# Side-chain swaps in a minibinder against an actinomycete helix-turn-helix protein

The target was a helix-turn-helix domain-containing protein from Actinomycetes, and the sequence used may represent a single domain.

Target sequence: MSMDETTTSTAAQVFIRTDALAERWGVSPKTLANLRTQGTGPTFHRVAGGSIRYLMADIEAHERAGRTEAVAV

Starting minibinder, 78 residues: SNYDLEYFEKSGLGAGVIKEVLKKKEIKGLTFDQLFDLIVELLKKNGIEIDSDIKDIIAEFANYIVRQAKKEEEEEQN

This is the structural model for those sequences.
Amino acid sequence: MSMDETTTSTAAQVFIRTDALAERWGVSPKTLANLRTQGTGPTFHRVAGGSIRYLMADIEAHERAGRTEAVAV
Amino acid sequence: SNYDLEYFEKSGLGAGVIKEVLKKKEIKGLTFDQLFDLIVELLKKNGIEIDSDIKDIIAEFANYIVRQAKKEEEEEQN
């Protein structure tokens, strides 16, 4: 059963574009492109034609590991 | 590494835009932001709509150029 092996993936498999992530973090899309090149941003996926997609789960994992949500707290 | 010019020529940028950018003699002195804006203007000039997907490809190409210039600079130091 695919639900058993990826319980969070069915409900949490949300791909967002660079512009949406930029809005979430309050940075420019160019900043995200630099992070991709440096290897210091969240995991990303290249899709056909060369565009970029991020999984919401990978964005959240990066936020916990490199920039704590507690910064504002 | 993962990219060469053939990759970008097959992307949404198109071979004509790629070649026009590479003909500019000062591109190695441009920052990422300057390269990004240059490519955007060339795409608009060619009637190509700029959306989030195209912006990703522009950013990857601009970073490719910056990395090539940095690699050449480091090789000159050795």
């Amino acid at each position: 059963m695919s639900m058993d092996e990826t319980t969070t993936s069915t409900a949490a498999q949300v791909f967002i574009r660079t512009d949406a992530l930029a809005e979430r973090w309050g940075v420019s899309p160019k900043t995200l492109a630099n992070l991709r090149t440096q290897g210091t941003g969240p995991t990303f996926h290249r899709v056909a034609g060369g565009s970029i997609r991020y999984l919401m789960a990978d964005i959240e994992a990066h936020e916990r590991a490199g920039r704590t949500e507690a910064v504002a707290v | 590494s993962n990219y060469d010019l053939e990759y970008f020529e097959k992307s949404g940028l198109g071979a004509g835009v790629i070649k026009e950018v590479l003909k500019k003699k000062e591109i190695k002195g441009l920052t990422f932001d300057q390269l990004f804006d240059l490519i955007v203007e060339l795409l608009k000039k060619n009637g190509i709509e700029i959306d989030s997907d195209i912006k990703d490809i522009i950013a990857e190409f601009a970073n490719y150029i910056v990395r090539q210039a940095k690699k050449e600079e480091e090789e000159e130091q050795n």

The site on the target spanned helices (T18, D19, P29, K30, A33, N34, R36, T37), strands (R46, G50, S51, I52, R53) and loops (R17, G49). It was rich in basic side chains, and the starting binder met it mainly through helices 4 and 5. All structures and outcomes described here were computed predictions, and none was measured. Each candidate carried one swap in the binder and was compared with the running best, initially the starting design.

## 1. Y3Q

Y3Q, in helix 1, was superior by the score and became the running best. The tyrosine had hydrogen-bonded to and rested against target R46, whereas the glutamine made no lasting contact. Elsewhere, binder Y7 settled against target G50, and binder D33 formed a salt bridge with target K30. The benefit may therefore have come indirectly, through a shift in how the binder sat.

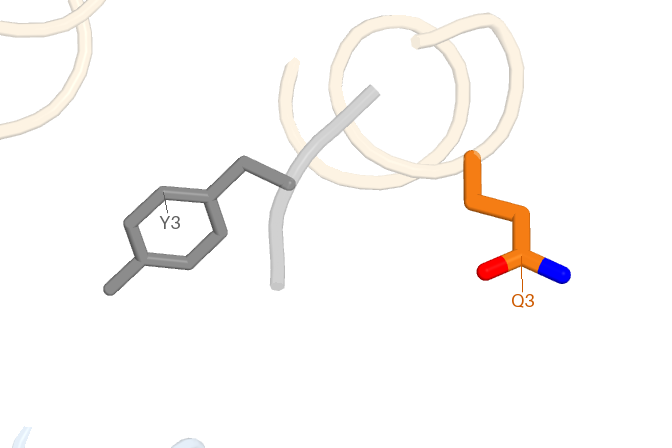
Y3Q, with the old binder overlaid on the new pose, the old side chain gray and the new one orange; target residues, otherwise blue, are too distant to appear. Each close-up shows one of several predicted models, with close polar atoms joined by dashes; the description keeps to bonds found in a majority of the models.

## 2. D33N

The helix 4 swap D33N was far inferior by the score. Aspartate had supplied the salt bridge to target K30, and with asparagine the binder could not be placed reliably. Because the two side chains are similar in size, the lost negative charge was the likely cause.

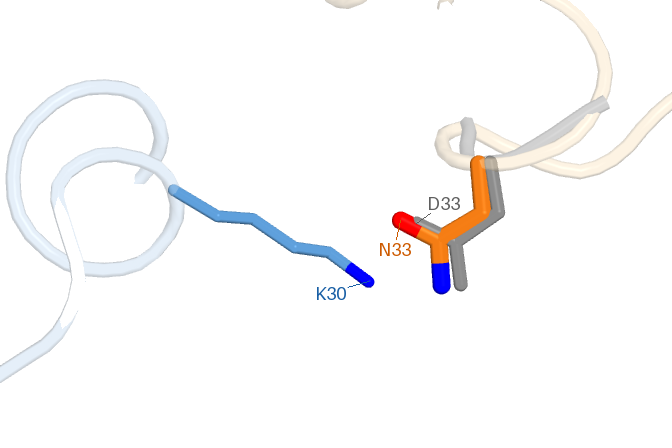
D33N overlaid on the earlier design's pose, beside target K30.

## 3. N63H

With N63H in helix 5, the binder was predicted to bind much more tightly, and the swap was carried forward alongside Y3Q. Asparagine had hydrogen-bonded to target N34, T37 and the backbone of A33, while also lying against T37. Histidine kept the bonds to N34 and T37 and packed against A33.

Binder F32 also gained contact with target N34, and binder D33 and F36 packed against target K30, while binder Y7 left target R46 and G50. The imidazole ring, which offers both a flat face and hydrogen-bonding nitrogens, may have seated the binder better on this helical part of the site.

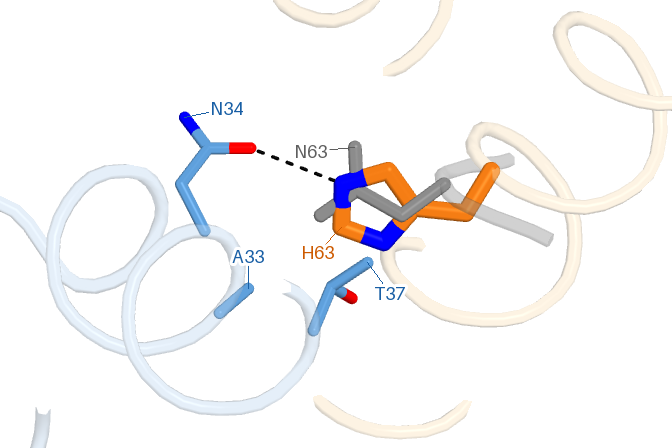
N63H with target A33, N34 and T37.

## 4. F32N

F32N left the candidate far inferior to the running best by the score. From helix 4, the phenylalanine had lain against target K30 and N34; the asparagine variant yielded no dependable complex. A small polar amide probably could not replace the broad ring against the hydrocarbon stem of the lysine.

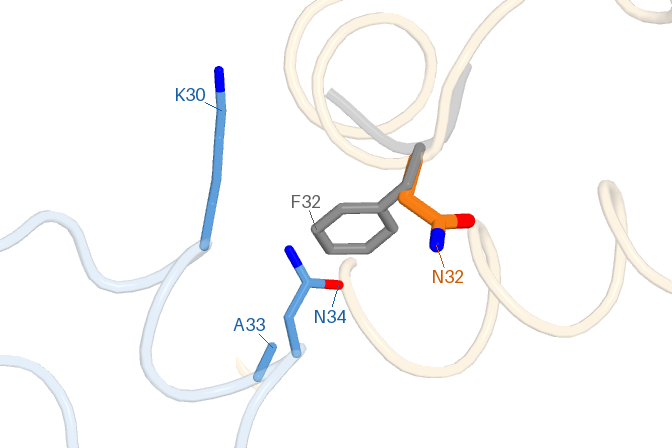
F32N superimposed on the earlier design's pose, with target K30, A33 and N34.

## 5. K55Q

Weaker binding was predicted for K55Q, in helix 5. Lysine had both packed against target D19 and formed a salt bridge with it, whereas glutamine only grazed target P29. Although long and polar, glutamine is neutral, which suggested that pairing with this acidic residue mattered.

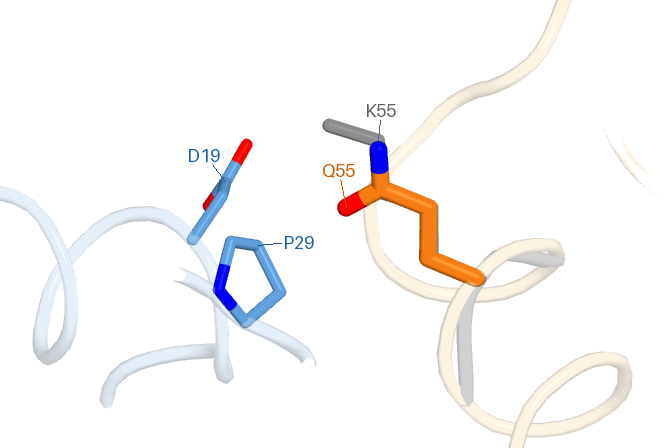
K55Q with target D19 and P29.

## 6. D51R

The loop swap D51R proved far inferior by the score. Aspartate had made only marginal contact with target D19, yet the arginine variant had no convincing placement. The contacts did not explain this, although a long cation might be repelled by the basic site or disturb the loop leading into helix 5.

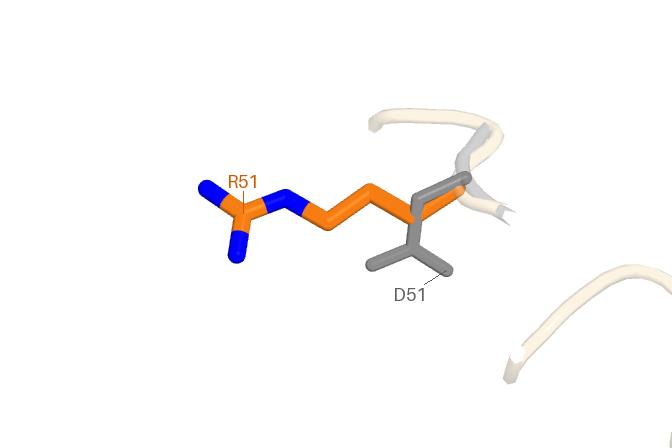
D51R overlaid on the earlier design's pose, with no target residue near enough to draw.

## 7. E73F

E73F left the score essentially unchanged and was not retained. Neither glutamate nor phenylalanine held a contact with the target from this position late in helix 5, which probably explained why so large a chemical change was tolerated.

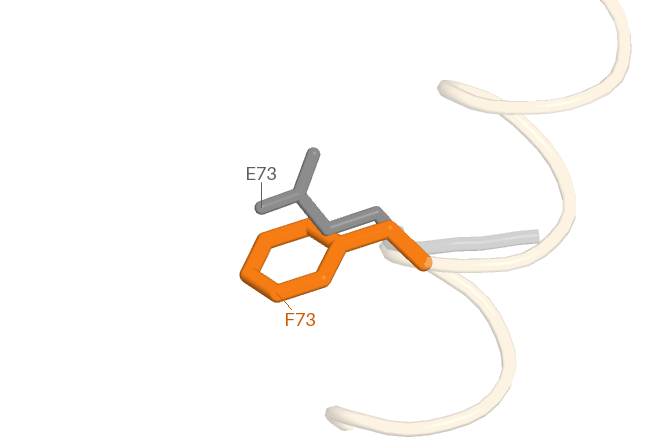
E73F, with no target residue within drawing range.

## 8. Q3F

The Q3F candidate was predicted to bind more weakly. Like the glutamine, phenylalanine in helix 1 had no persistent target partner. Binder Y7 gained contact with target G49, while binder I57 lost its packing against target G50. The effect again appeared indirect, and restoring an aromatic ring did not restore the original contact with target R46.

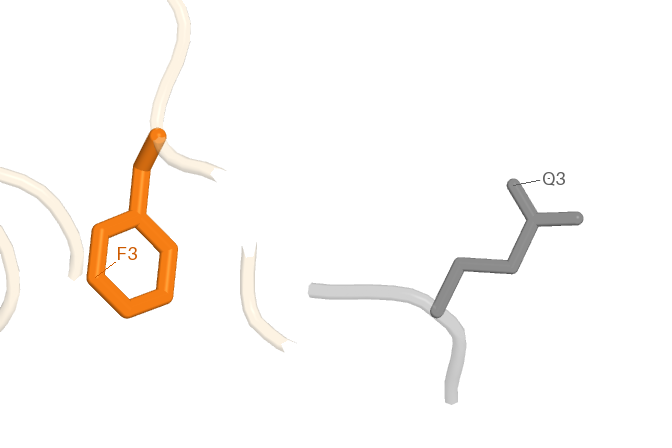
Q3F, with the old binder overlaid on the new pose and no target residue close enough to show.

## 9. H63L

By the score, H63L in helix 5 was far inferior. Leucine packed against target A33 and N34 but could not make histidine's hydrogen bonds to N34 and T37. Binder F32 also lost its packing with target N34, binder D33 its packing with target K30, and binder S52 its bond to the target T18 backbone.

New polar contacts from binder Y7, E60 and R67, to target R46, R36 and T37 respectively, did not compensate. Nonpolar bulk alone thus seemed insufficient at this position.

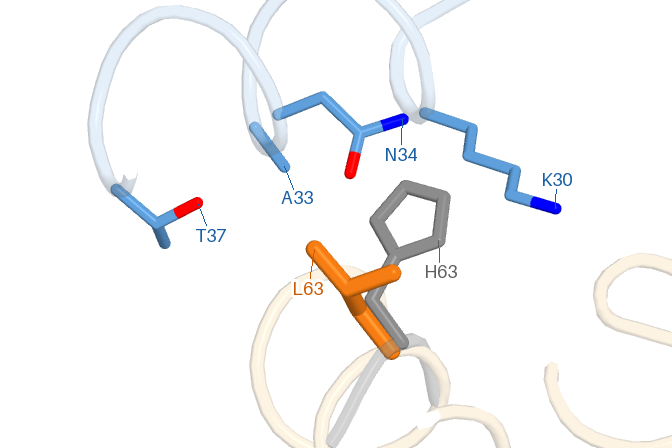
H63L with target K30, A33, N34 and T37, the old binder overlaid on the new pose.

## 10. D51N

D51N was far inferior by the score. The loop aspartate had scarcely brushed target D19, but its replacement by an amide left the binding arrangement uncertain. Since arginine had also fared badly, loss of negative charge was a plausible common cause. Aspartate often stabilizes the start of a helix and may have done so here, though the target contacts offered no explanation.

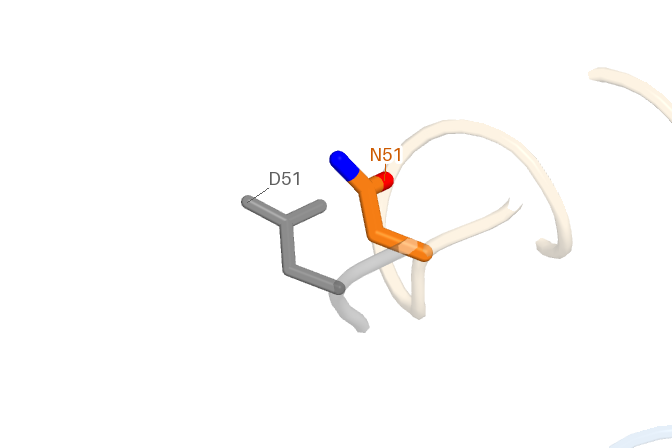
D51N, with no target residue near enough to appear.

## 11. D56E

Lengthening a helix 5 acid through D56E gave a candidate far inferior by the score. Aspartate had formed a salt bridge with target R36, hydrogen-bonded to target T18 and the I52 backbone, and packed against target S51 and I52. Glutamate preserved the charge but gave no trustworthy complex. Its extra methylene presumably pushed the carboxylate beyond the spot where these partners converged.

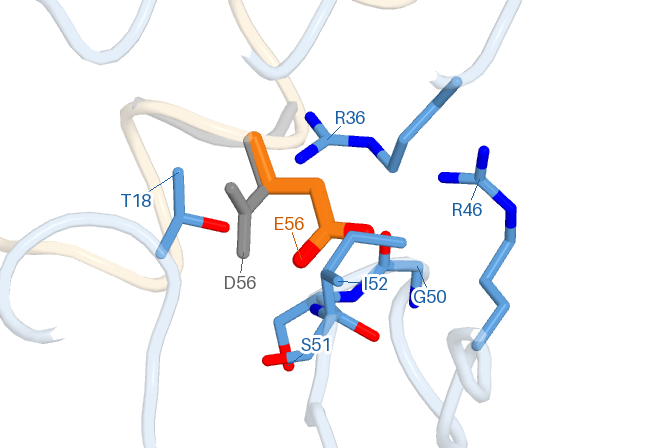
D56E overlaid on the earlier design's pose, among target T18, R36, R46, G50, S51 and I52.

## 12. S52T

Much weaker binding was predicted for S52T, at the start of helix 5. Serine had nestled against target R17 and D19 and hydrogen-bonded to the backbone of target T18 and D19. Threonine retained these contacts except for the bond to T18. Its added methyl group may have kept the residue from aligning properly in a confined space.

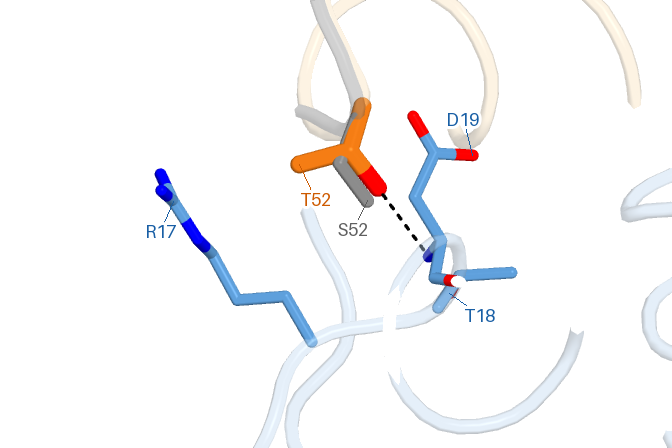
S52T with target R17, T18 and D19.

## 13. K55L

The K55L variant was predicted to bind much more weakly. Leucine rested against target P29, giving up lysine's salt bridge and packing with target D19. Farther along helix 5, binder H63 lost its hydrogen bonds to target N34 and T37. That additional loss may explain why leucine cost more than glutamine had.

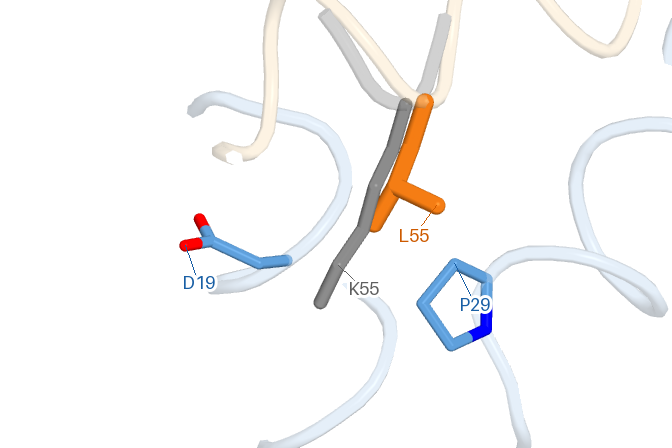
K55L with target D19 and P29.

## 14. A69L

A69L was about level with the running best by the score and was not carried forward. Neither side chain engaged the target steadily from this part of helix 5, so the added hydrophobic surface apparently had nothing to bind.

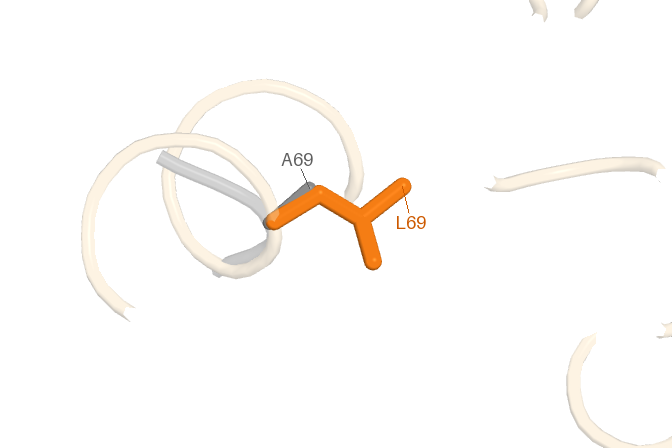
A69L, with no target residue close enough to draw.

## 15. E60Q

Removing a helix 5 charge with E60Q made the design far inferior by the score. Glutamate had formed a salt bridge with target R46, and no reliable binding mode emerged for glutamine. Their similar length and shape pointed to charge as the important property.

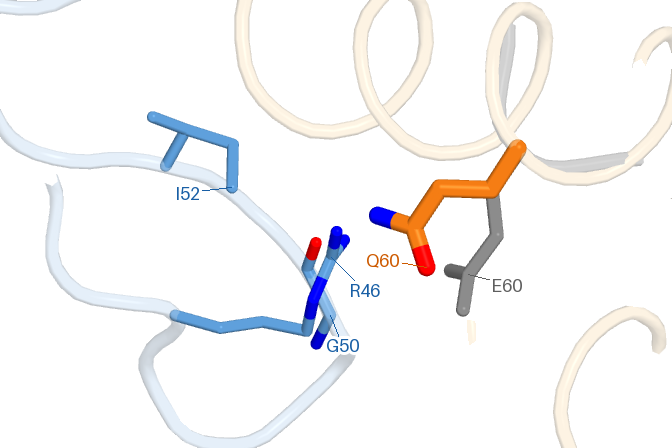
E60Q superimposed on the earlier design's pose, with target R46, G50 and I52.

## 16. S52K

S52K was also far inferior by the score. Where serine had bonded to the backbone of target T18 and D19, lysine left the binder's position unresolved. Together with the threonine result, this suggested little room for a larger side chain, and repulsion from target R17 may have added to the penalty.

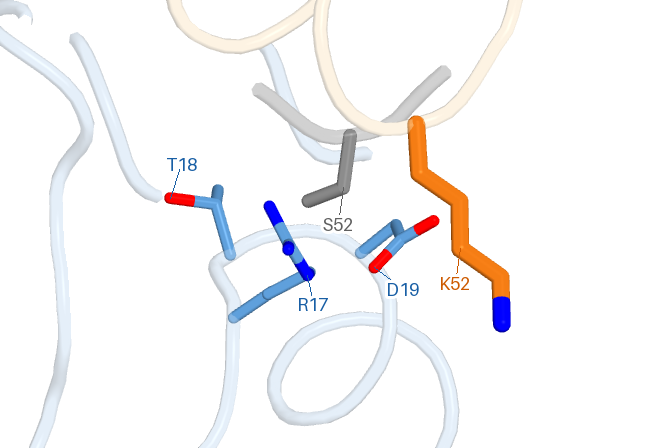
S52K overlaid on the earlier design's pose, beside target R17, T18 and D19.

## The final design and the target's preferences

The best design overall was candidate 3, which combined Y3Q with N63H and was predicted to bind much more tightly than the starting design, with a confidently modelled interface.

Final sequence: SNQDLEYFEKSGLGAGVIKEVLKKKEIKGLTFDQLFDLIVELLKKNGIEIDSDIKDIIAEFAHYIVRQAKKEEEEEQN

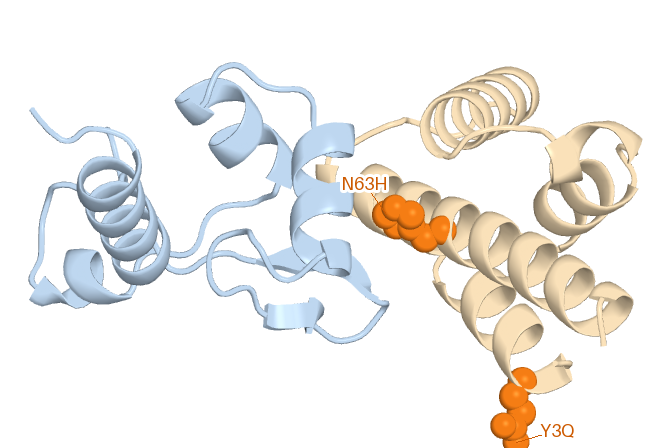
The whole final complex, with the target pale blue, the binder pale orange and the side chains that differ from the start as orange spheres.

The predictions favored acidic binder residues facing the target's basic ones: D37 opposite target K30, D53 opposite target R17 and R53, D56 opposite target R36, and E60 opposite target R46. Binder K55 supplied the reverse pairing with target D19. Binder F32, D33 and F36 packed around target K30, and binder I57 covered target G50. The roles of binder F36, D37, D53 and I57 rested on modelled contacts alone, since none was swapped.

Shape also counted. On the binder, the preferred side chains were a small serine at 52, the shorter acid at 56, an aromatic ring at 32, and at 63 a histidine able both to pack and to hydrogen-bond. Glutamine at 3 and aspartate at 51 were favored despite little or no target contact, whereas positions 69 and 73 were indifferent to the swaps tried. The predictions argued against removing the binder's charges at 33, 51, 55 or 60, enlarging residues 52 or 56, replacing the ring at 32 with a small amide, or making position 63 purely hydrophobic.